Student: The target is the BON domain-containing protein from Nitrospirillum amazonense: MPRLPEVPLAFVVSAALRRHSLLSLQWLSVSGTGSEVTLRGRVDNWPLRTLAEHIAWAVPGVARVHNLVDVEP

The starting nanobody, numbered sequentially along its chain, is: QVQLQESGGGLVQAGGSLRLSCAASGGISSILLMAWFRQAPGKAREFAAGIFSEDGATDYEDSVKGRFTISRDNAKNTMYLQMNSLKPEDTAVYYCAAVNLNPIAGSSKGALEYYWGKGTQVTVSS

Computed backbone of the complex, before any changes:
Amino acid sequence: MPRLPEVPLAFVVSAALRRHSLLSLQWLSVSGTGSEVTLRGRVDNWPLRTLAEHIAWAVPGVARVHNLVDVEP
Amino acid sequence: QVQLQESGGGLVQAGGSLRLSCAASGGISSILLMAWFRQAPGKAREFAAGIFSEDGATDYEDSVKGRFTISRDNAKNTMYLQMNSLKPEDTAVYYCAAVNLNPIAGSSKGALEYYWGKGTQVTVSS
Repeated sequence: MPRLPEVPLAFVVSAALRRHSLLSLQWLSVSGTGSEVTLRGRVDNWPLRTLAEHIAWAVPGVARVHNLVDVEP
Repeated sequence: QVQLQESGGGLVQAGGSLRLSCAASGGISSILLMAWFRQAPGKAREFAAGIFSEDGATDYEDSVKGRFTISRDNAKNTMYLQMNSLKPEDTAVYYCAAVNLNPIAGSSKGALEYYWGKGTQVTVSS
């Protein structure tokens, strides 16, 4: 059975992070393949790093998040 | 709901250029991103290019990178695909898509909703 086409999940995660009001001024990037995404960049504090990962996990189809975001006060 | 109308397809010689348009209407203020997909004869529909609705960040499939440029005119609610250096293998039906990520009550996961245009044919002759 053919599957419906999908936007790459890394692009969806990136869009979700960029839309979020608390993260819109942070330096974040997303990469990945298939159902795995990797978060990179820097945020002001640990709660923002945790928030970025939480948003990535909320995207349907994401099965693994590799959080490499640095905290840079 | 979100309605999408493609235009600008046609017949063009290899090496030529074409500009596709996708006019969006309806509940478009909540759309997370828009994208172009294409379906070549006998093949699955595949992602070609995408653009984030809010700030215009873009992504491209490797085979079109450097030749295609996706853009958006927010005042007109219209997305464009500028296709340069066209090749016969670019022949396909091109579809405009809009994608939203909505929360689901009682769930940590959201839902992806896709809205599709009807497609516009692009034919590149050698």

Tutor: Every structure and every effect on binding described here comes from computational prediction, not from a laboratory measurement.

Student: Would A105P likely compromise the binder's hold on the target?

Tutor: Unlikely; the predicted hold stays about the same. Neither alanine nor proline at this CDR3 position makes steady contact with the target. The starting design remains the running best.

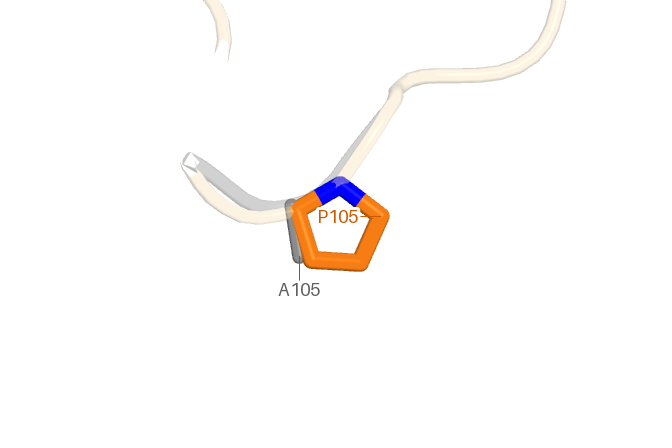
A105P, with the old side chain gray and the new one orange; target residues, otherwise blue, are too distant to appear. Each close-up shows one of several predicted models, with close polar atoms joined by dashes; the text goes by what most predictions agree on, which may be fewer bonds.

Student: In which direction does G50V shift affinity?

Tutor: Neither; predicted affinity is essentially unchanged. In CDR2, valine rests against the target's F11, which glycine only grazes. Other contacts come and go, perhaps offsetting that gain, and glycine stays.

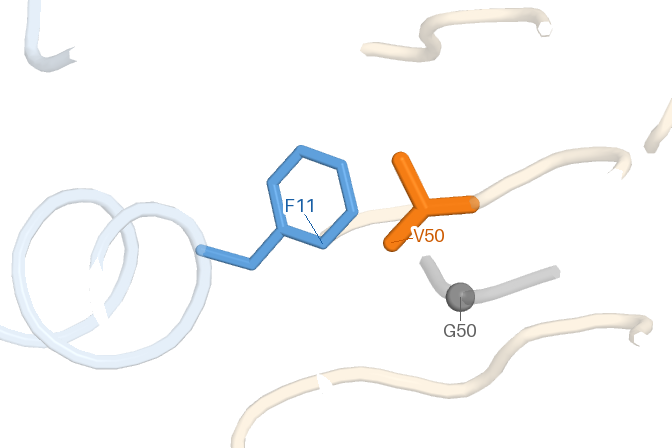
G50V beside the target's F11.

Student: What does D55E do to the binder's affinity?

Tutor: It raises the predicted affinity, and D55E enters the running best. Either acid at this CDR2 position forms a salt bridge with the target's R18, while the binder's Y114 gains packing against target V7. The longer side chain may let the binder settle differently, but the contacts give no clear cause.

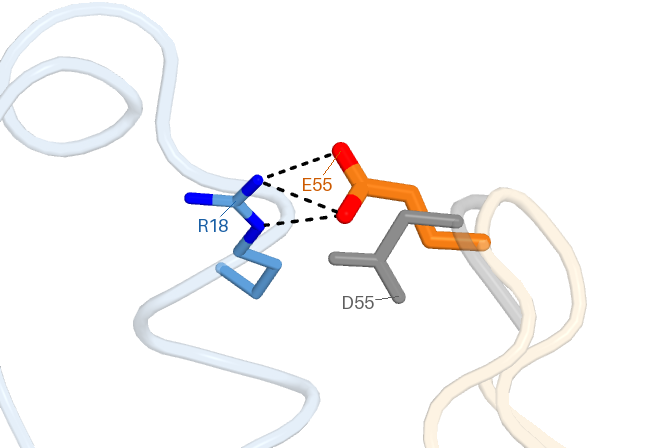
D55E beside the target's R18.

Student: Would F52I+N100F weaken the hold?

Tutor: Unlikely; the hold is predicted to tighten, and both substitutions are carried forward. In CDR2, isoleucine covers the same target helix residues as phenylalanine: F11, S14, A15 and R18. In CDR3, N100 skims the target's R19, whereas F100 has no steady partner. The binder's L112 also gains contact with target V12. The nonpolar surfaces may fit better, but neither substitution can take the credit alone.

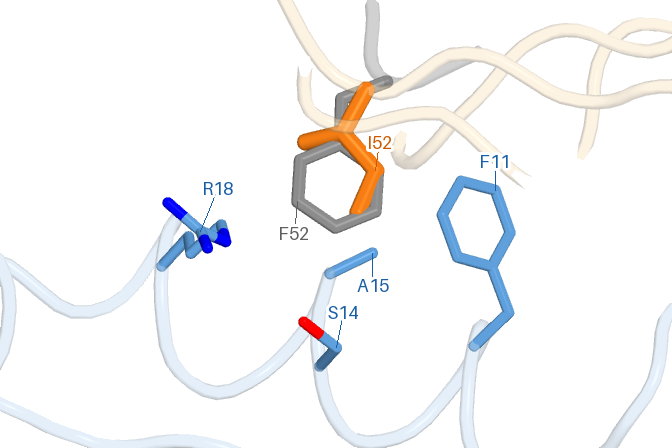
F52I with the target's F11, S14, A15 and R18.

Student: Which way does L32G+A111V move affinity?

Tutor: Sharply downward, by prediction. L32 in CDR1 lies against the target's A15 and R19, and glycine keeps only a faint touch on R19. The binder's L101 also loses its backbone hydrogen bond to that arginine. CDR3 position 111 hardly reaches target P60 either way, so the missing leucine is the likelier cause, though it is not isolated.

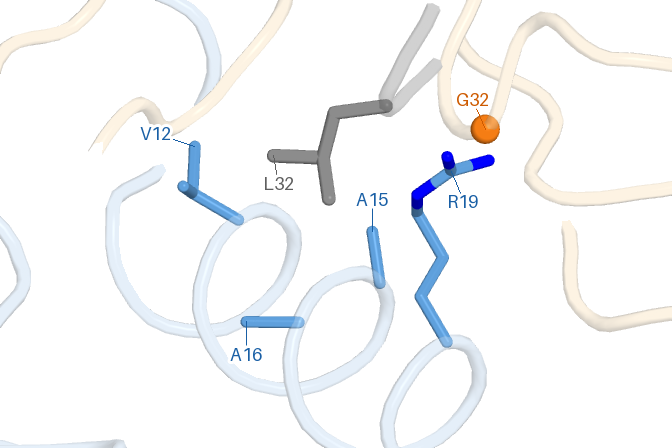
L32G with the target's V12, A15, A16 and R19.

Student: What does L101Q+G110R do to affinity?

Tutor: It lowers the computed affinity. In CDR3, L101 hydrogen-bonds through its backbone to the target's R19 and leans on P60; the more polar glutamine does neither. R110 keeps glycine's backbone bond to target A58 and adds packing there, but the binder's K109 loses its packing on target W57 and its bond to V59. Either substitution could contribute.

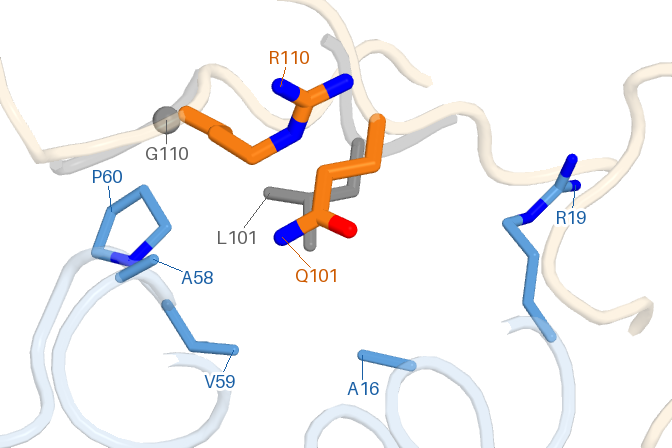
L101Q+G110R with the target's A16, R19, A58, V59 and P60.

Student: Would G110I+L112E compromise the hold?

Tutor: Yes, the modelled hold weakens greatly. I110 preserves the backbone bond to the target's A58. L112, also in CDR3, spans target V12 and P60, whereas glutamate keeps only P60, and the bond from binder L101 to target R19 disappears. A charge on this nonpolar patch is plausibly costly, although the isoleucine may share the blame.

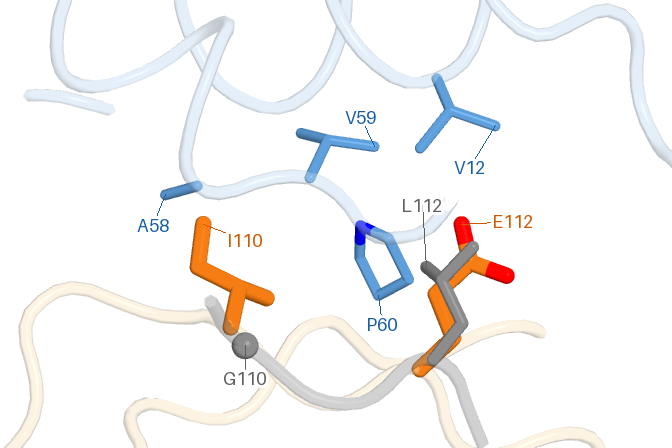
G110I+L112E with the target's V12, A58, V59 and P60.

Student: Predict the direction in which L32W+G50L shifts affinity.

Tutor: Downward; expected affinity drops steeply. The running best has L32 against the target's A15 and R19, and G50 close to target F11. The variant cannot be placed reliably on the target, so there are no new contacts to read. Crowding by one or both larger side chains is only a guess.

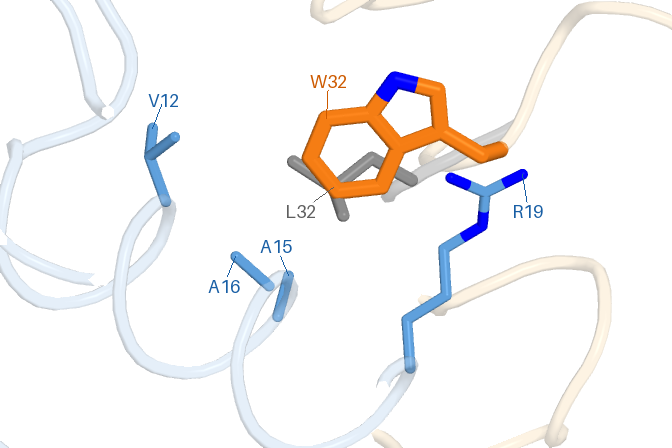
L32W with the target's V12, A15, A16 and R19.

Student: What does Y114L do to affinity?

Tutor: It lowers predicted affinity a great deal. This CDR3 tyrosine lies along the target's E6 and V7 and hydrogen-bonds to the V7 backbone. Leucine, shorter and without a hydroxyl, merely brushes P5 and V7. The target's R19 also trades its bond with binder L101 for one with I31. Tyrosine's reach and hydrogen bond seem to secure this target loop.

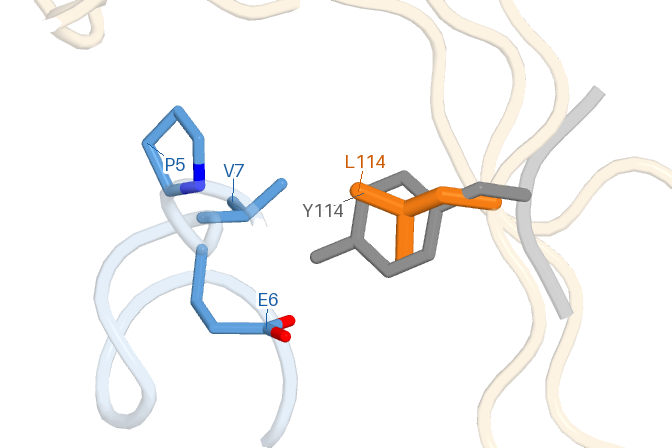
Y114L with the target's P5, E6 and V7.

Student: Is L32F+K109G likely to loosen the hold?

Tutor: Yes, severely, in the prediction. K109 in CDR3 hydrogen-bonds to the target backbone at W57, V59 and V62 and rests on W57 and A58. Lysine's amino group suits such a cluster of carbonyls, and glycine gives up all those bonds. F32 adds target V12 and A16 to leucine's contacts, but the binder's I52 and L101 lose interactions. Losing lysine probably matters, though phenylalanine may also disturb the fit.

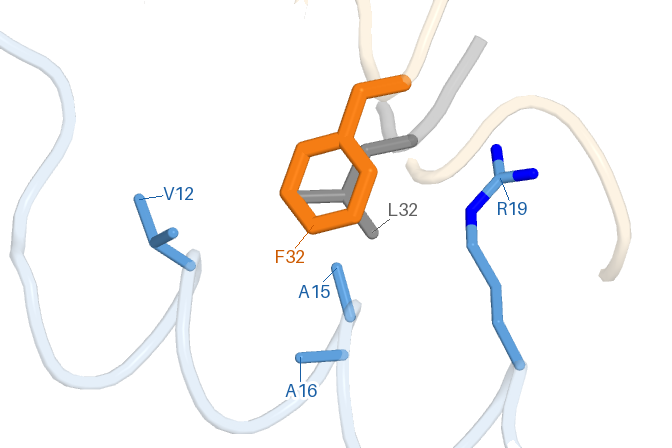
L32F with the target's V12, A15, A16 and R19.

Student: Which way does G110R alone shift affinity?

Tutor: Neither way; computed affinity holds about level, and glycine stays. The backbone bond to the target's A58 survives, and added packing there may offset the contacts binder K109 loses with target W57, V59 and V62. This suggests that L101Q drives the drop in the earlier pair.

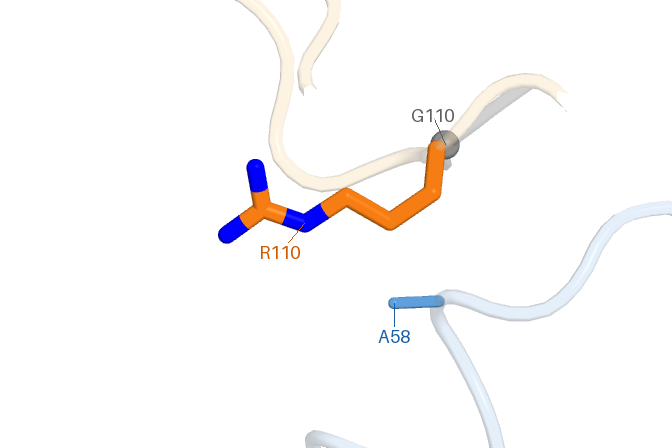
G110R beside the target's A58.

Student: What is the effect of D59T+L112P on affinity?

Tutor: It lowers modelled affinity markedly. Threonine in CDR2 meets the target's F11 as aspartate does, but proline abandons leucine's contacts with target V12 and P60. The binder's L101 and K109 each lose a hydrogen bond too, so proline may reshape CDR3. Both variants that replace L112 fare badly, though each carries a second substitution.

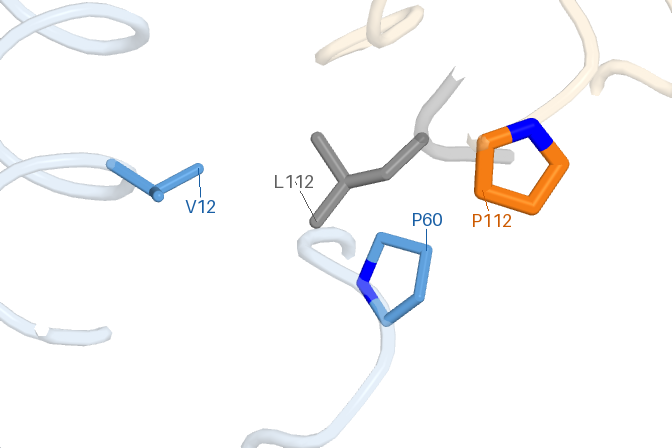
L112P with the target's V12 and P60.

Student: Would A35M compromise the binder's grip?

Tutor: Yes, the predicted grip is far weaker. This CDR1 alanine just reaches the target's V7, and with methionine no dependable bound arrangement emerges. The space may be too tight for a long side chain, but there are no contacts to confirm that.

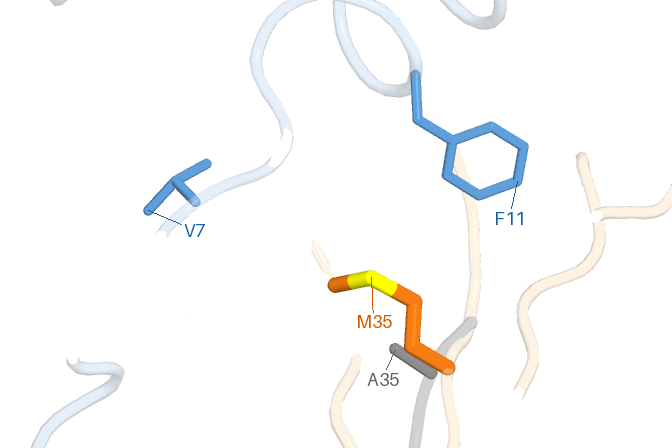
A35M with the target's V7 and F11.

Student: In which direction does E55D move affinity?

Tutor: Upward; predicted affinity rises, and this variant becomes the running best. In the design carrying F52I+N100F, E55 has no steady target contact. Aspartate restores the salt bridge with the target's R18, and the binder's neighbouring E54 settles against target R18 and R19. Since the opposite swap helps earlier, the preferred length of the acid apparently depends on its surroundings.

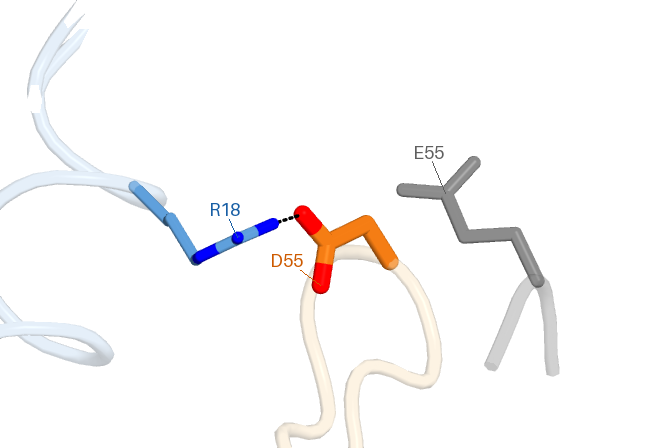
E55D beside the target's R18, with the old binder laid onto the new pose.

Student: What does L101K do to affinity?

Tutor: It cuts expected affinity heavily. Lysine gains a hydrogen bond to the target's A58 backbone but loses leucine's backbone bond to R19. Meanwhile binder G110 loses its own bond to A58, and binder K109 loses its packing on target W57 and its bond to V59. The new lysine may be competing for a site that CDR3 already serves.

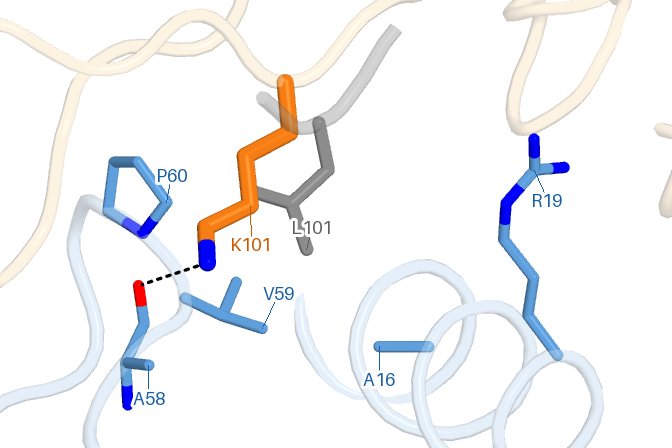
L101K with the target's A16, R19, A58, V59 and P60.

Student: Would G50N weaken the hold?

Tutor: Yes, the computed hold suffers badly. Glycine sits at the edge of the target's F11, and the asparagine variant has no trustworthy placement. Because valine is tolerated in an earlier background, added size alone is a poor explanation; asparagine's polarity or shape may be unsuitable beside the aromatic ring.

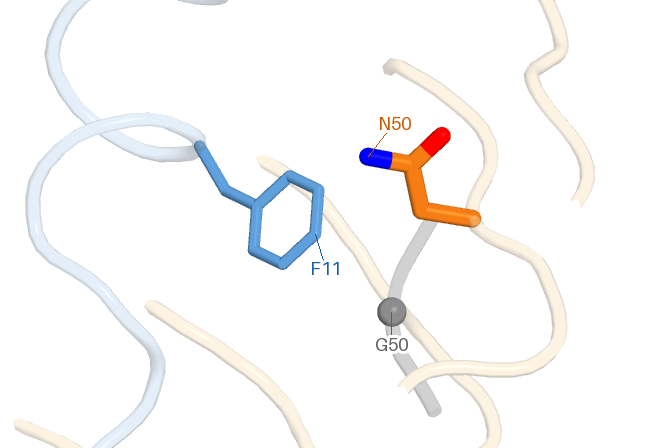
G50N beside the target's F11.

Student: Predict how S30E shifts affinity.

Tutor: In neither direction; predicted affinity is about the same, so serine stays. Both residues at this CDR1 position only graze the target's R19. An opposite charge nearby seems to add little when no salt bridge forms.

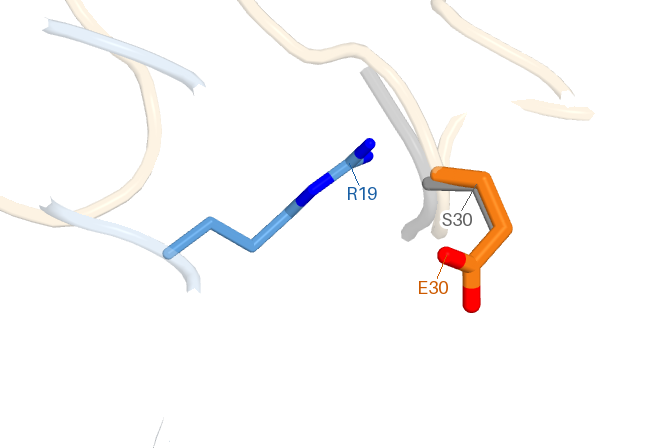
S30E beside the target's R19.

Student: What does A35L+S108Q do to affinity?

Tutor: It lowers modelled affinity sharply. Leucine presses on the target's V7 and F11, where alanine hardly reaches V7. Yet V7 loses its packing with binder L33 and its hydrogen bond from binder Y114. CDR3 position 108 stays marginal to target A58. Taken with A35M, this suggests that bulk at 35 displaces useful neighbours.

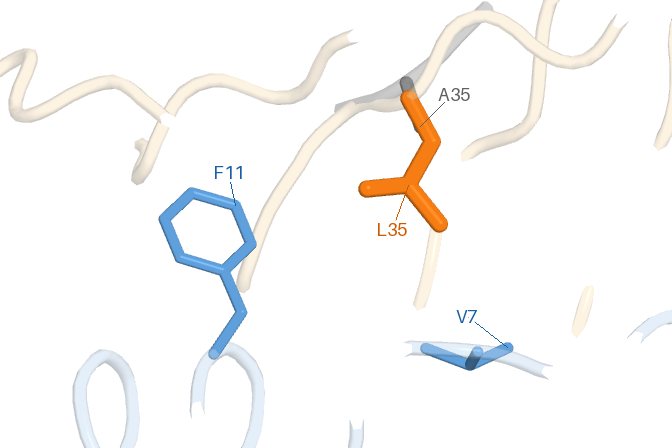
A35L with the target's V7 and F11.

Student: Would I52V compromise the hold?

Tutor: Unlikely; the hold is expected to stay much the same. The smaller valine loses the target's S14 but keeps F11, A15 and R18, which appears sufficient. The running best retains isoleucine.

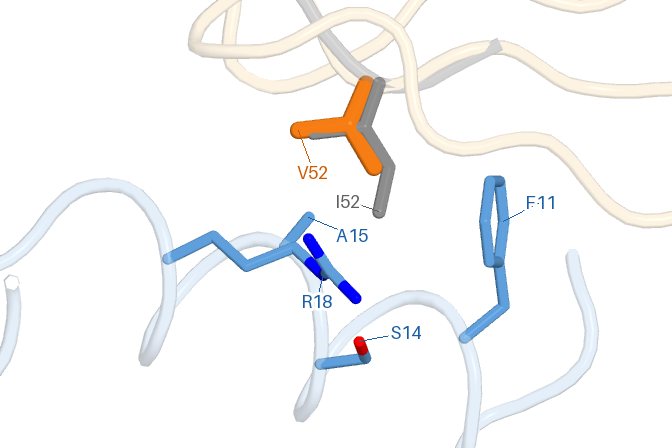
I52V with the target's F11, S14, A15 and R18.

Student: Which design is best overall?

Tutor: The one carrying F52I+N100F, with position 55 back at aspartate. It is predicted to bind far better than the start, and its interface is modelled with confidence: QVQLQESGGGLVQAGGSLRLSCAASGGISSILLMAWFRQAPGKAREFAAGIISEDGATDYEDSVKGRFTISRDNAKNTMYLQMNSLKPEDTAVYYCAAVFLNPIAGSSKGALEYYWGKGTQVTVSS

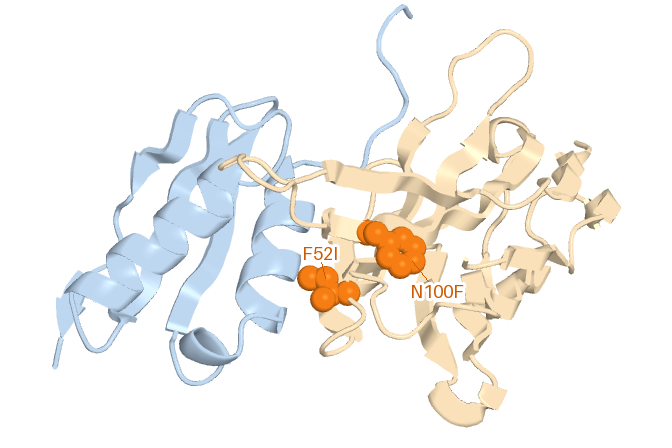
The final complex, with the target pale blue, the binder pale orange and the side chains that differ from the start as orange spheres.

Student: What does this target want from a binder?

Tutor: Along the target helix from F11 to R19, the predictions favor nonpolar binder side chains: L32, L33, and isoleucine or valine at 52. They also favor an acid at 55 that can reach target R18, which in the final setting is aspartate. F100 arrives with I52, but its own contribution is unresolved.

Around the target's W57 to V62, they favor the binder's K109 for hydrogen bonds, a backbone bond from position 110, and L112 against target P60 and V12, with L101 nearby bonding to target R19. The target loop from P5 to P8 is held by the binder's Y114 and by framework residues F37, R45, F47 and W116, although no variant probes those four.

The predictions argue against bulk at binder position 35, asparagine at 50, polar or charged replacements at 101, and leucine at 114. On the less certain evidence of paired substitutions, they also favor leaving L32, K109 and L112 in place.